User: What surface of the target does this antibody Fv cover? The target is a Pooideae protein containing a bifunctional inhibitor/plant lipid transfer protein/seed storage helical domain.

Target: MGSTTGASLLRALLFASLFAGFAAHLAAGEKDCYDERDSVIRMCKWTIKKGSPYVIPDMPCRLEVRKVDMPCICRVLTAADERIISPEKLVRCSREAGVALPVGSKCGTYTIVAPAPPSAHA

Starting binder: VH: QVELVQSGAEVKKPGESLKISCKGSGYTSPYSNVGWVRQAPGKGLEWMGEIDPYTSITEYSPSFQGQVTISADKSISTAYLQWSSLKASDTAMYYCARTEGILDEYDYWGQGTLVTVSS VL: DIALTQPASVSGSPGQSITISCTGTSSNVGGGNDVSWYQQHPGKAPKLMIYEDSERPSGVSNRFSGSKSGNTASLTISGLQAEDEADYYCSSTASNGRTIVFGGGTKLTVL

Expert: It covers a helical face bearing D38, I41, R42, K45 and W46, the following loop from K49 to D58, and a patch around I84. Basic and hydrophobic side chains lie close together here. Target residues have no prefix, while H: and L: mark the binder's heavy and light chains, each numbered sequentially. Every structure, and every gain, loss or lack of change, is a computational estimate rather than a measurement.

User: Does L:G97K weaken or strengthen binding to the target?

Expert: It weakens predicted binding. The CDR-L3 glycine only grazes W46, K49 and V55. Lysine rests against V55, but that contact apparently does not repay the cost of fitting a long side chain here. Each mutant is compared with the running best, for now the starting binder, and only improvements are carried forward.

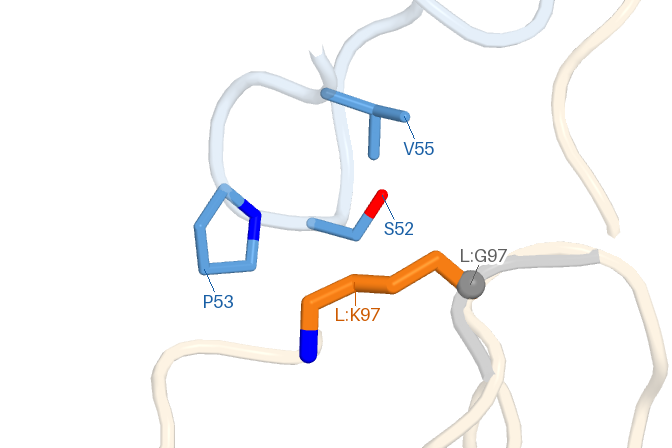
L:G97K near S52, P53 and V55, with the old binder laid onto the new pose, the old residue gray, the new orange and the target's residues blue. Here and below, any dashes link polar atoms that lie close in one sampled model; the text goes by what most predictions agree on, which may be fewer bonds.

User: What happens to affinity when H:L103D + L:G32H is introduced?

Expert: Predicted affinity falls sharply. H:L103 in CDR-H3 lies against K50 and I84, while L:G32 in CDR-L1 skims G51, S52 and P53. The mutant cannot be placed reliably on the target, so its contacts offer no explanation.

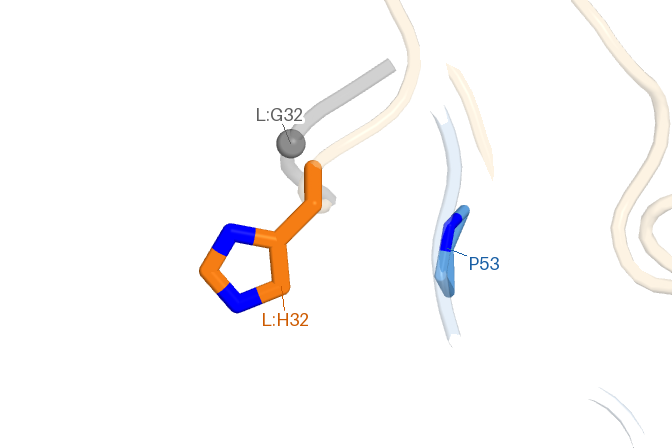
L:G32H beside target P53.

User: Tell me if H:L103Y + L:D34E compromises binding.

Expert: Yes, modelled binding is compromised. Tyrosine enlarges the side chain facing K50 and I84, and glutamate lengthens a CDR-L1 residue whose backbone hydrogen-bonds to that of G51. Crowding is possible, but the mutant's placement is too uncertain to tell.

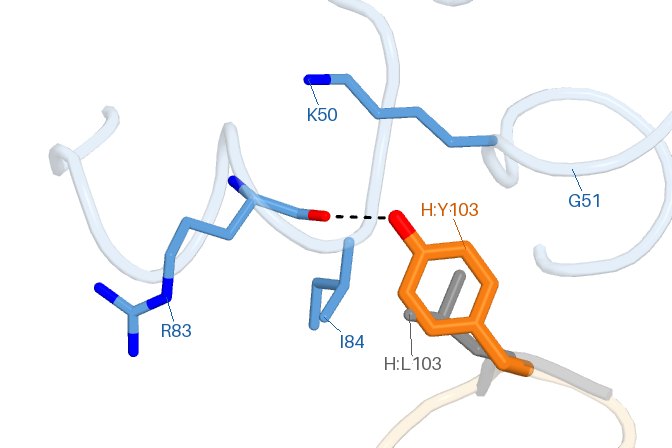
H:L103Y with target K50, G51, R83 and I84.

User: How does H:E100R affect recognition of the target?

Expert: Recognition is predicted to improve, making this mutant the running best. The CDR-H3 glutamate only brushes I84, and arginine does little more with R83 and I84. Elsewhere, H:I57 gains contact with W46 and H:I102 with I41. The benefit may be indirect, through how the loops settle.

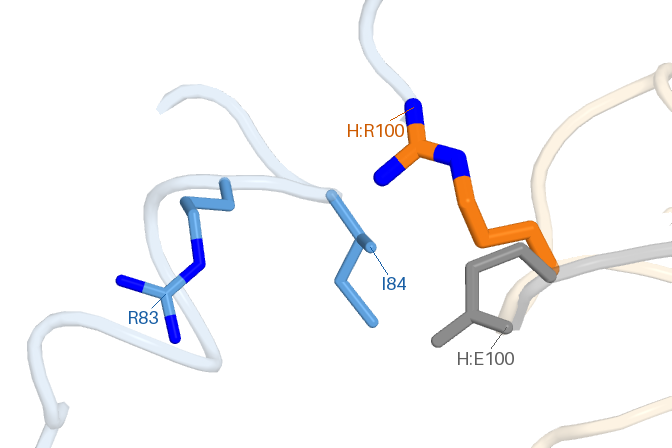
H:E100R near target R83 and I84.

User: Would L:G31D + L:N33Y make this binder worse or better?

Expert: Better, by prediction, and both CDR-L1 edits join the running best. Tyrosine lies against S52 and P53, which asparagine hardly reaches, while position L:31 stays marginal to P53. H:D104 also meets K49, L:T93 meets S52, and the L:G97 backbone hydrogen-bonds to K49. Aromatic rings pair well with proline, though neither edit is tested alone.

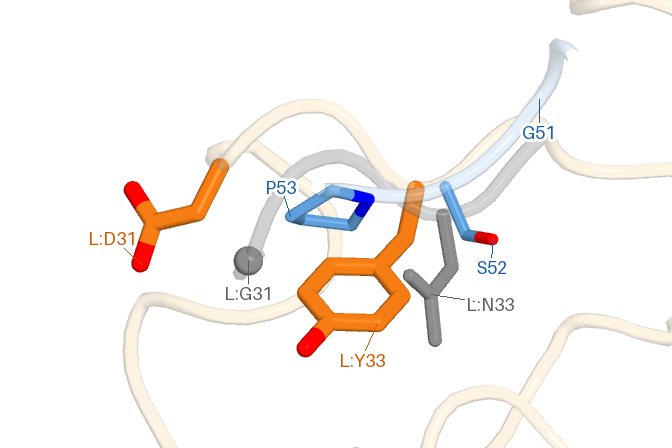
L:G31D + L:N33Y with target G51, S52 and P53.

User: Does H:L103E + L:E52L weaken or strengthen binding?

Expert: It greatly weakens computed binding. A charge replaces the leucine against K50 and I84, and CDR-L2 loses a glutamate at the fringe of R83. No dependable bound arrangement emerges. An acid may suit I84 poorly, but the two edits cannot be separated.

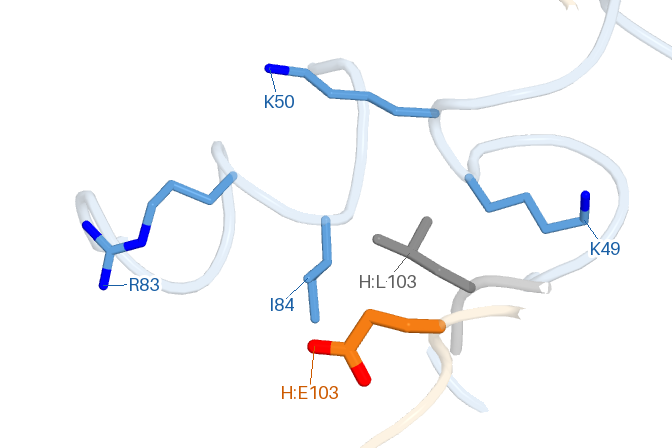
H:L103E with target K49, K50, R83 and I84.

User: What happens to affinity with H:Y31N + L:G32Y?

Expert: Expected affinity falls steeply. H:Y31 in CDR-H1 hydrogen-bonds to D38 and nestles among D38, I41, R42 and I84. Asparagine keeps only R42, adding a backbone hydrogen bond to K45, while L:Y32 bonds backbone to backbone with S52. H:E50 loses its salt bridge to K45, and H:D52 switches from R42 to K45. The new bonds seem a poor exchange for the ring's broad contact.

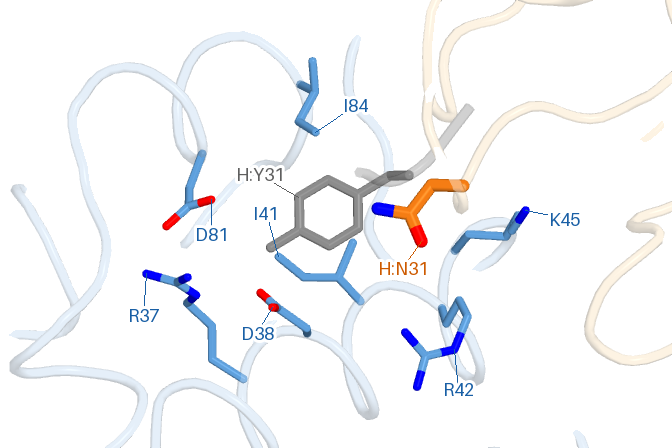
H:Y31N with target D38, I41, R42, K45 and I84.

User: Tell me if L:G97W compromises binding.

Expert: Yes, severely, in the prediction. Glycine's backbone hydrogen bond to K49 disappears, and tryptophan finds no lasting contact. L:G32 gains a backbone bond to S52, but H:N33 loses its bond to K45 and H:I57 leaves W46. Together with the lysine mutant, this suggests the loop needs glycine's small size or flexibility.

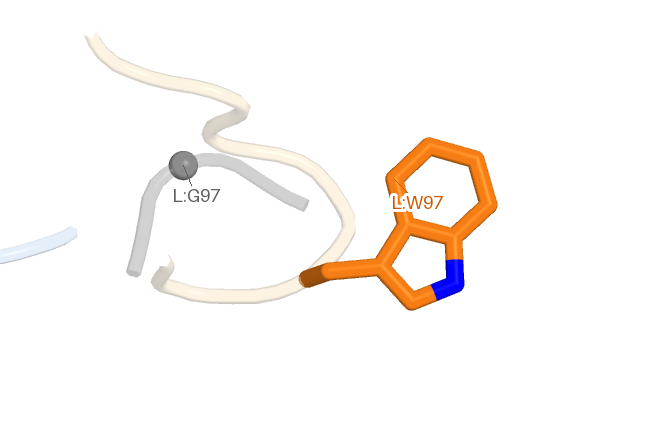
L:G97W, with the old binder laid onto the new pose.

User: Help me understand the effect of H:Y31F + H:T55D on recognition.

Expert: Predicted recognition suffers badly. Phenylalanine preserves the ring's contacts but lacks the hydroxyl to bond with D38. In CDR-H2, threonine rests on R42, whereas aspartate makes no stable contact despite its complementary charge. The links from H:N33 and H:E50 to K45 also go. Either edit, or both, could be responsible.

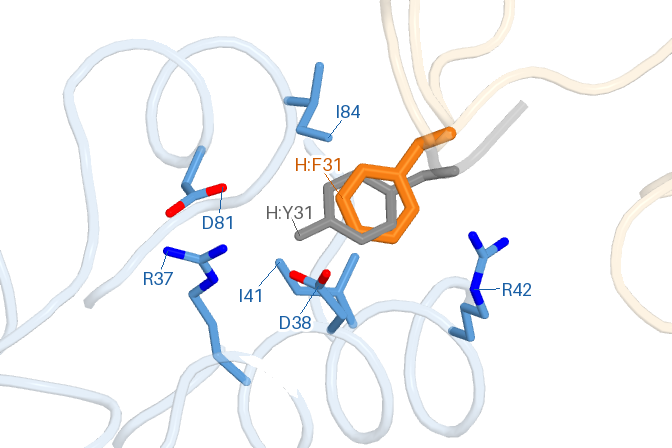
H:Y31F with target D38, I41, R42 and I84.

User: Hypothetically, would H:I102M make binding worse or better?

Expert: Much worse, as modelled. This CDR-H3 isoleucine fits among I41, K45, K49, I84 and I85. Methionine loses K49 and I85, and the H:E50 bridge to K45 and the H:I57 contact with W46 vanish too. Both side chains are hydrophobic, so the branched shape probably matters.

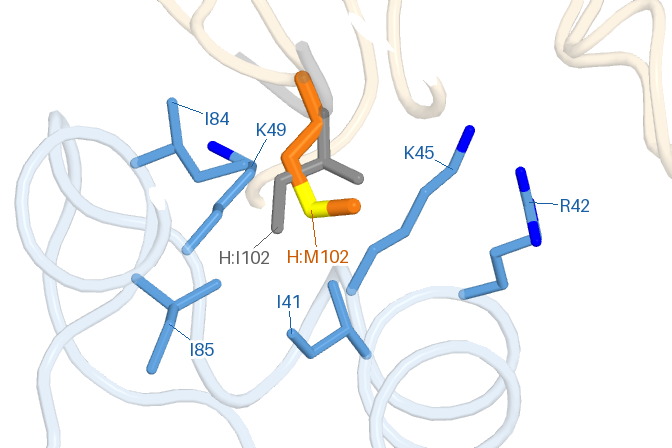
H:I102M among target I41, K45, K49, I84 and I85.

User: Does H:Y54D + H:R100Y weaken or strengthen binding?

Expert: It weakens predicted binding considerably. Aspartate in CDR-H2 keeps tyrosine's contact with R42 and adds a salt bridge, while H:Y100 meets I84 more fully than arginine does. H:N33 loses its hydrogen bond to K45, but the contacts do not readily explain so large a decline.

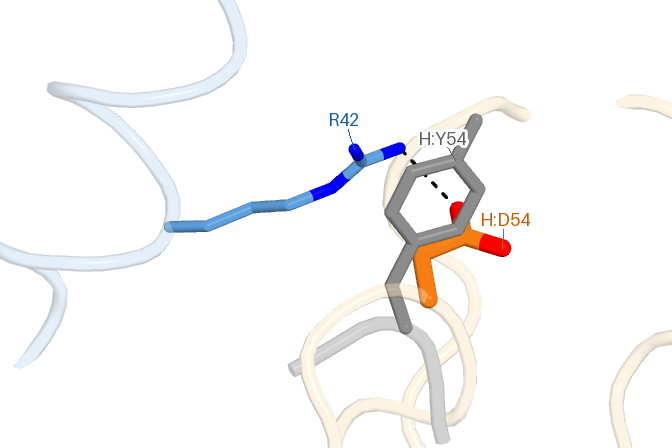
H:Y54D beside target R42.

User: What happens to affinity when H:Y31V + H:Y54H is introduced?

Expert: Computed affinity falls a long way. Valine still touches D38, I41 and R42, but gives up I84 and the hydrogen bond to D38. Histidine stays against R42, like the tyrosine it replaces. The H:N33 bond to K45 and the H:D52 bridge to R42 are lost. Valine may be too short, though histidine could contribute.

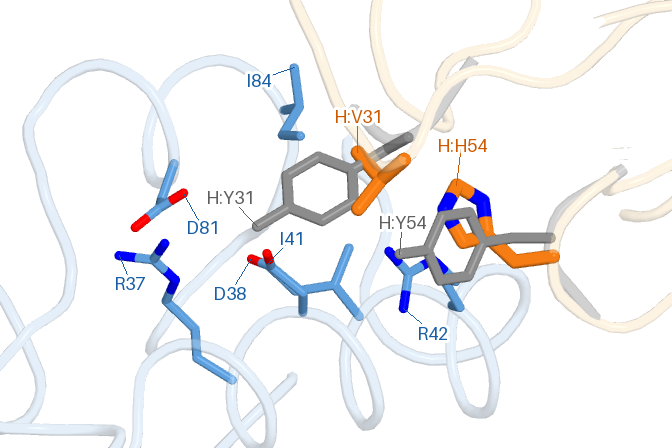
H:Y31V + H:Y54H with target D38, I41, R42 and I84.

User: Tell me if L:R98Y compromises binding.

Expert: Yes, the predicted loss is large. This CDR-L3 arginine both lies along W46 and forms a salt bridge with D58. Tyrosine keeps the contact with W46 but has no charge to offer D58. The heavy chain's contacts change as well: H:D52 trades R42 for K45, H:E50 loses its bridge to K45, and H:I57 leaves M43. A new backbone bond between L:G32 and S52 apparently cannot compensate, which suggests that the charge pair with D58 helps anchor the binder.

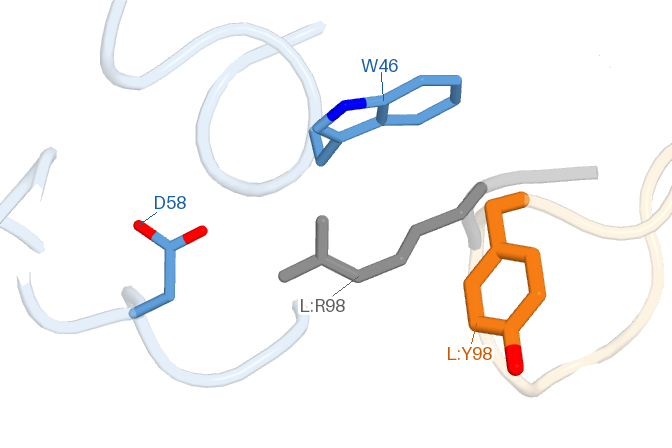
L:R98Y with target W46 and D58.

User: What is the effect of H:Y31T on how well the binder recognises the target?

Expert: Modelled recognition suffers greatly. Threonine merely skirts I41 and I84, without tyrosine's hold on D38 and R42. H:N33 also loses its bond to K45, and H:D52 its bridge to R42. This single edit isolates the importance of H:Y31, whose reach plausibly steadies its neighbours too. Threonine has a hydroxyl of its own, but is probably too short to bring it to D38.

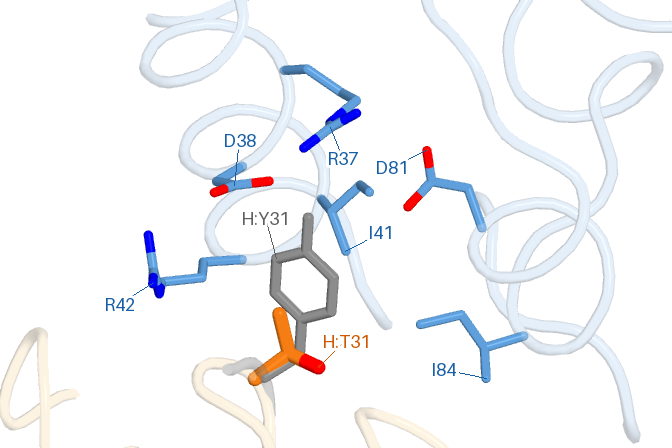
H:Y31T with target D38, I41, R42 and I84.

User: Would H:R100E make this binder worse or better at binding the target?

Expert: Much worse, according to the prediction. The edit restores the starting glutamate, which, like arginine, only brushes I84. The differences lie elsewhere: H:I57 leaves W46, H:I102 leaves I41 and H:N33 loses its bond to K45, although L:G32 gains a backbone bond to S52. The first two are the same contacts that appear with H:E100R, supporting the idea that arginine helps indirectly, by positioning the surrounding loops.

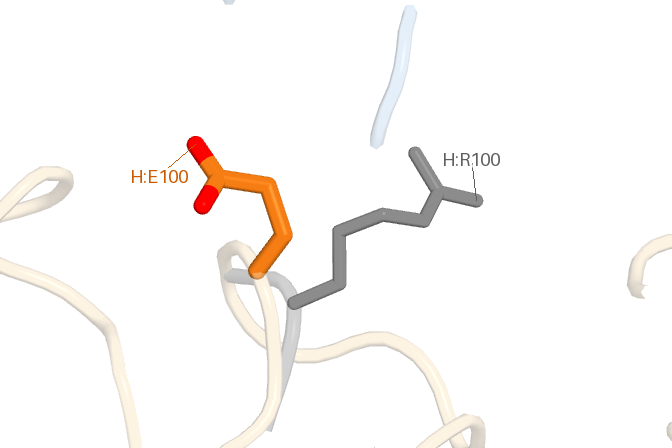
H:R100E, with no target residue near enough to be drawn.

User: Does H:N33W weaken or strengthen binding?

Expert: It strengthens predicted binding, and this mutant becomes the running best. The CDR-H1 asparagine makes a hydrogen bond to K45. Tryptophan gives that up and instead lies against both K45 and W46. A broad ring can cover the hydrocarbon stem of a lysine while meeting another aromatic side chain, which plausibly outweighs the lost bond. The charge of K45 still has a partner in H:E50.

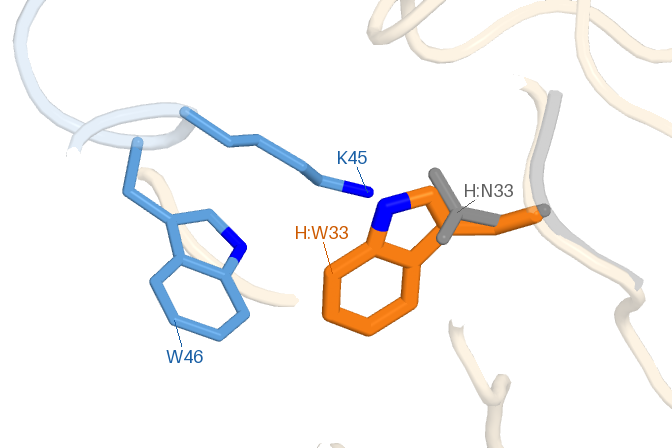
H:N33W with target K45 and W46, the old binder laid onto the new pose.

User: Which design is best overall?

Expert: The one carrying H:N33W + H:E100R + L:G31D + L:N33Y. It is predicted to bind far better than the starting binder, and its interface is modelled with confidence.

Final binder: VH: QVELVQSGAEVKKPGESLKISCKGSGYTSPYSWVGWVRQAPGKGLEWMGEIDPYTSITEYSPSFQGQVTISADKSISTAYLQWSSLKASDTAMYYCARTRGILDEYDYWGQGTLVTVSS VL: DIALTQPASVSGSPGQSITISCTGTSSNVGDGYDVSWYQQHPGKAPKLMIYEDSERPSGVSNRFSGSKSGNTASLTISGLQAEDEADYYCSSTASNGRTIVFGGGTKLTVL

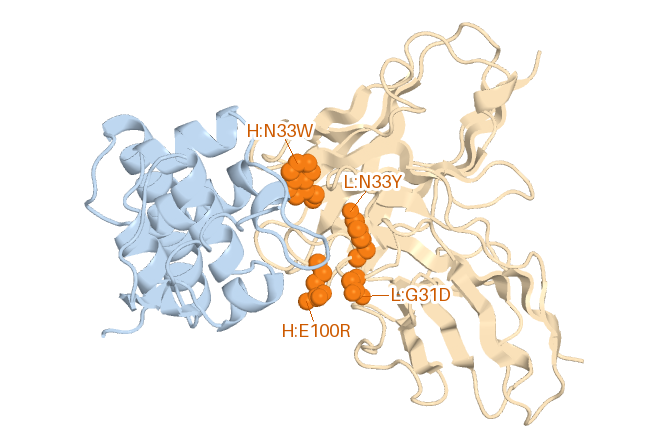
The whole final complex, with the target pale blue, the binder pale orange and the side chains that differ from the start as orange spheres.

User: What does this target want from a binder?

Expert: Along the helical face, the predictions favor aromatic side chains supported by charge pairs. Tyrosine at H:31 supplies a ring for I41, R42 and I84 and a hydroxyl for D38, while tryptophan at H:33 covers K45 and W46. The acids H:E50 and H:D52 pair with K45 and R42, and L:R98 spans W46 and D58.

In CDR-H3, they favor the branched hydrophobic residues H:I102 and H:L103 against I84 and the nearby lysines, and arginine at H:100 despite its scant direct contact. Along the target loop, they favor glycine at L:97 and tyrosine at L:33 against S52 and P53, the latter tested only alongside L:D31.

They argue against shrinking H:Y31, adding bulk at L:97, replacing H:I102 with methionine or removing the charge at L:98. Acids at H:103 also look unpromising, though that evidence comes from paired edits. An added salt bridge or hydrogen bond is no guarantee of better predicted binding here, so each edit is best judged by what happens across the whole interface.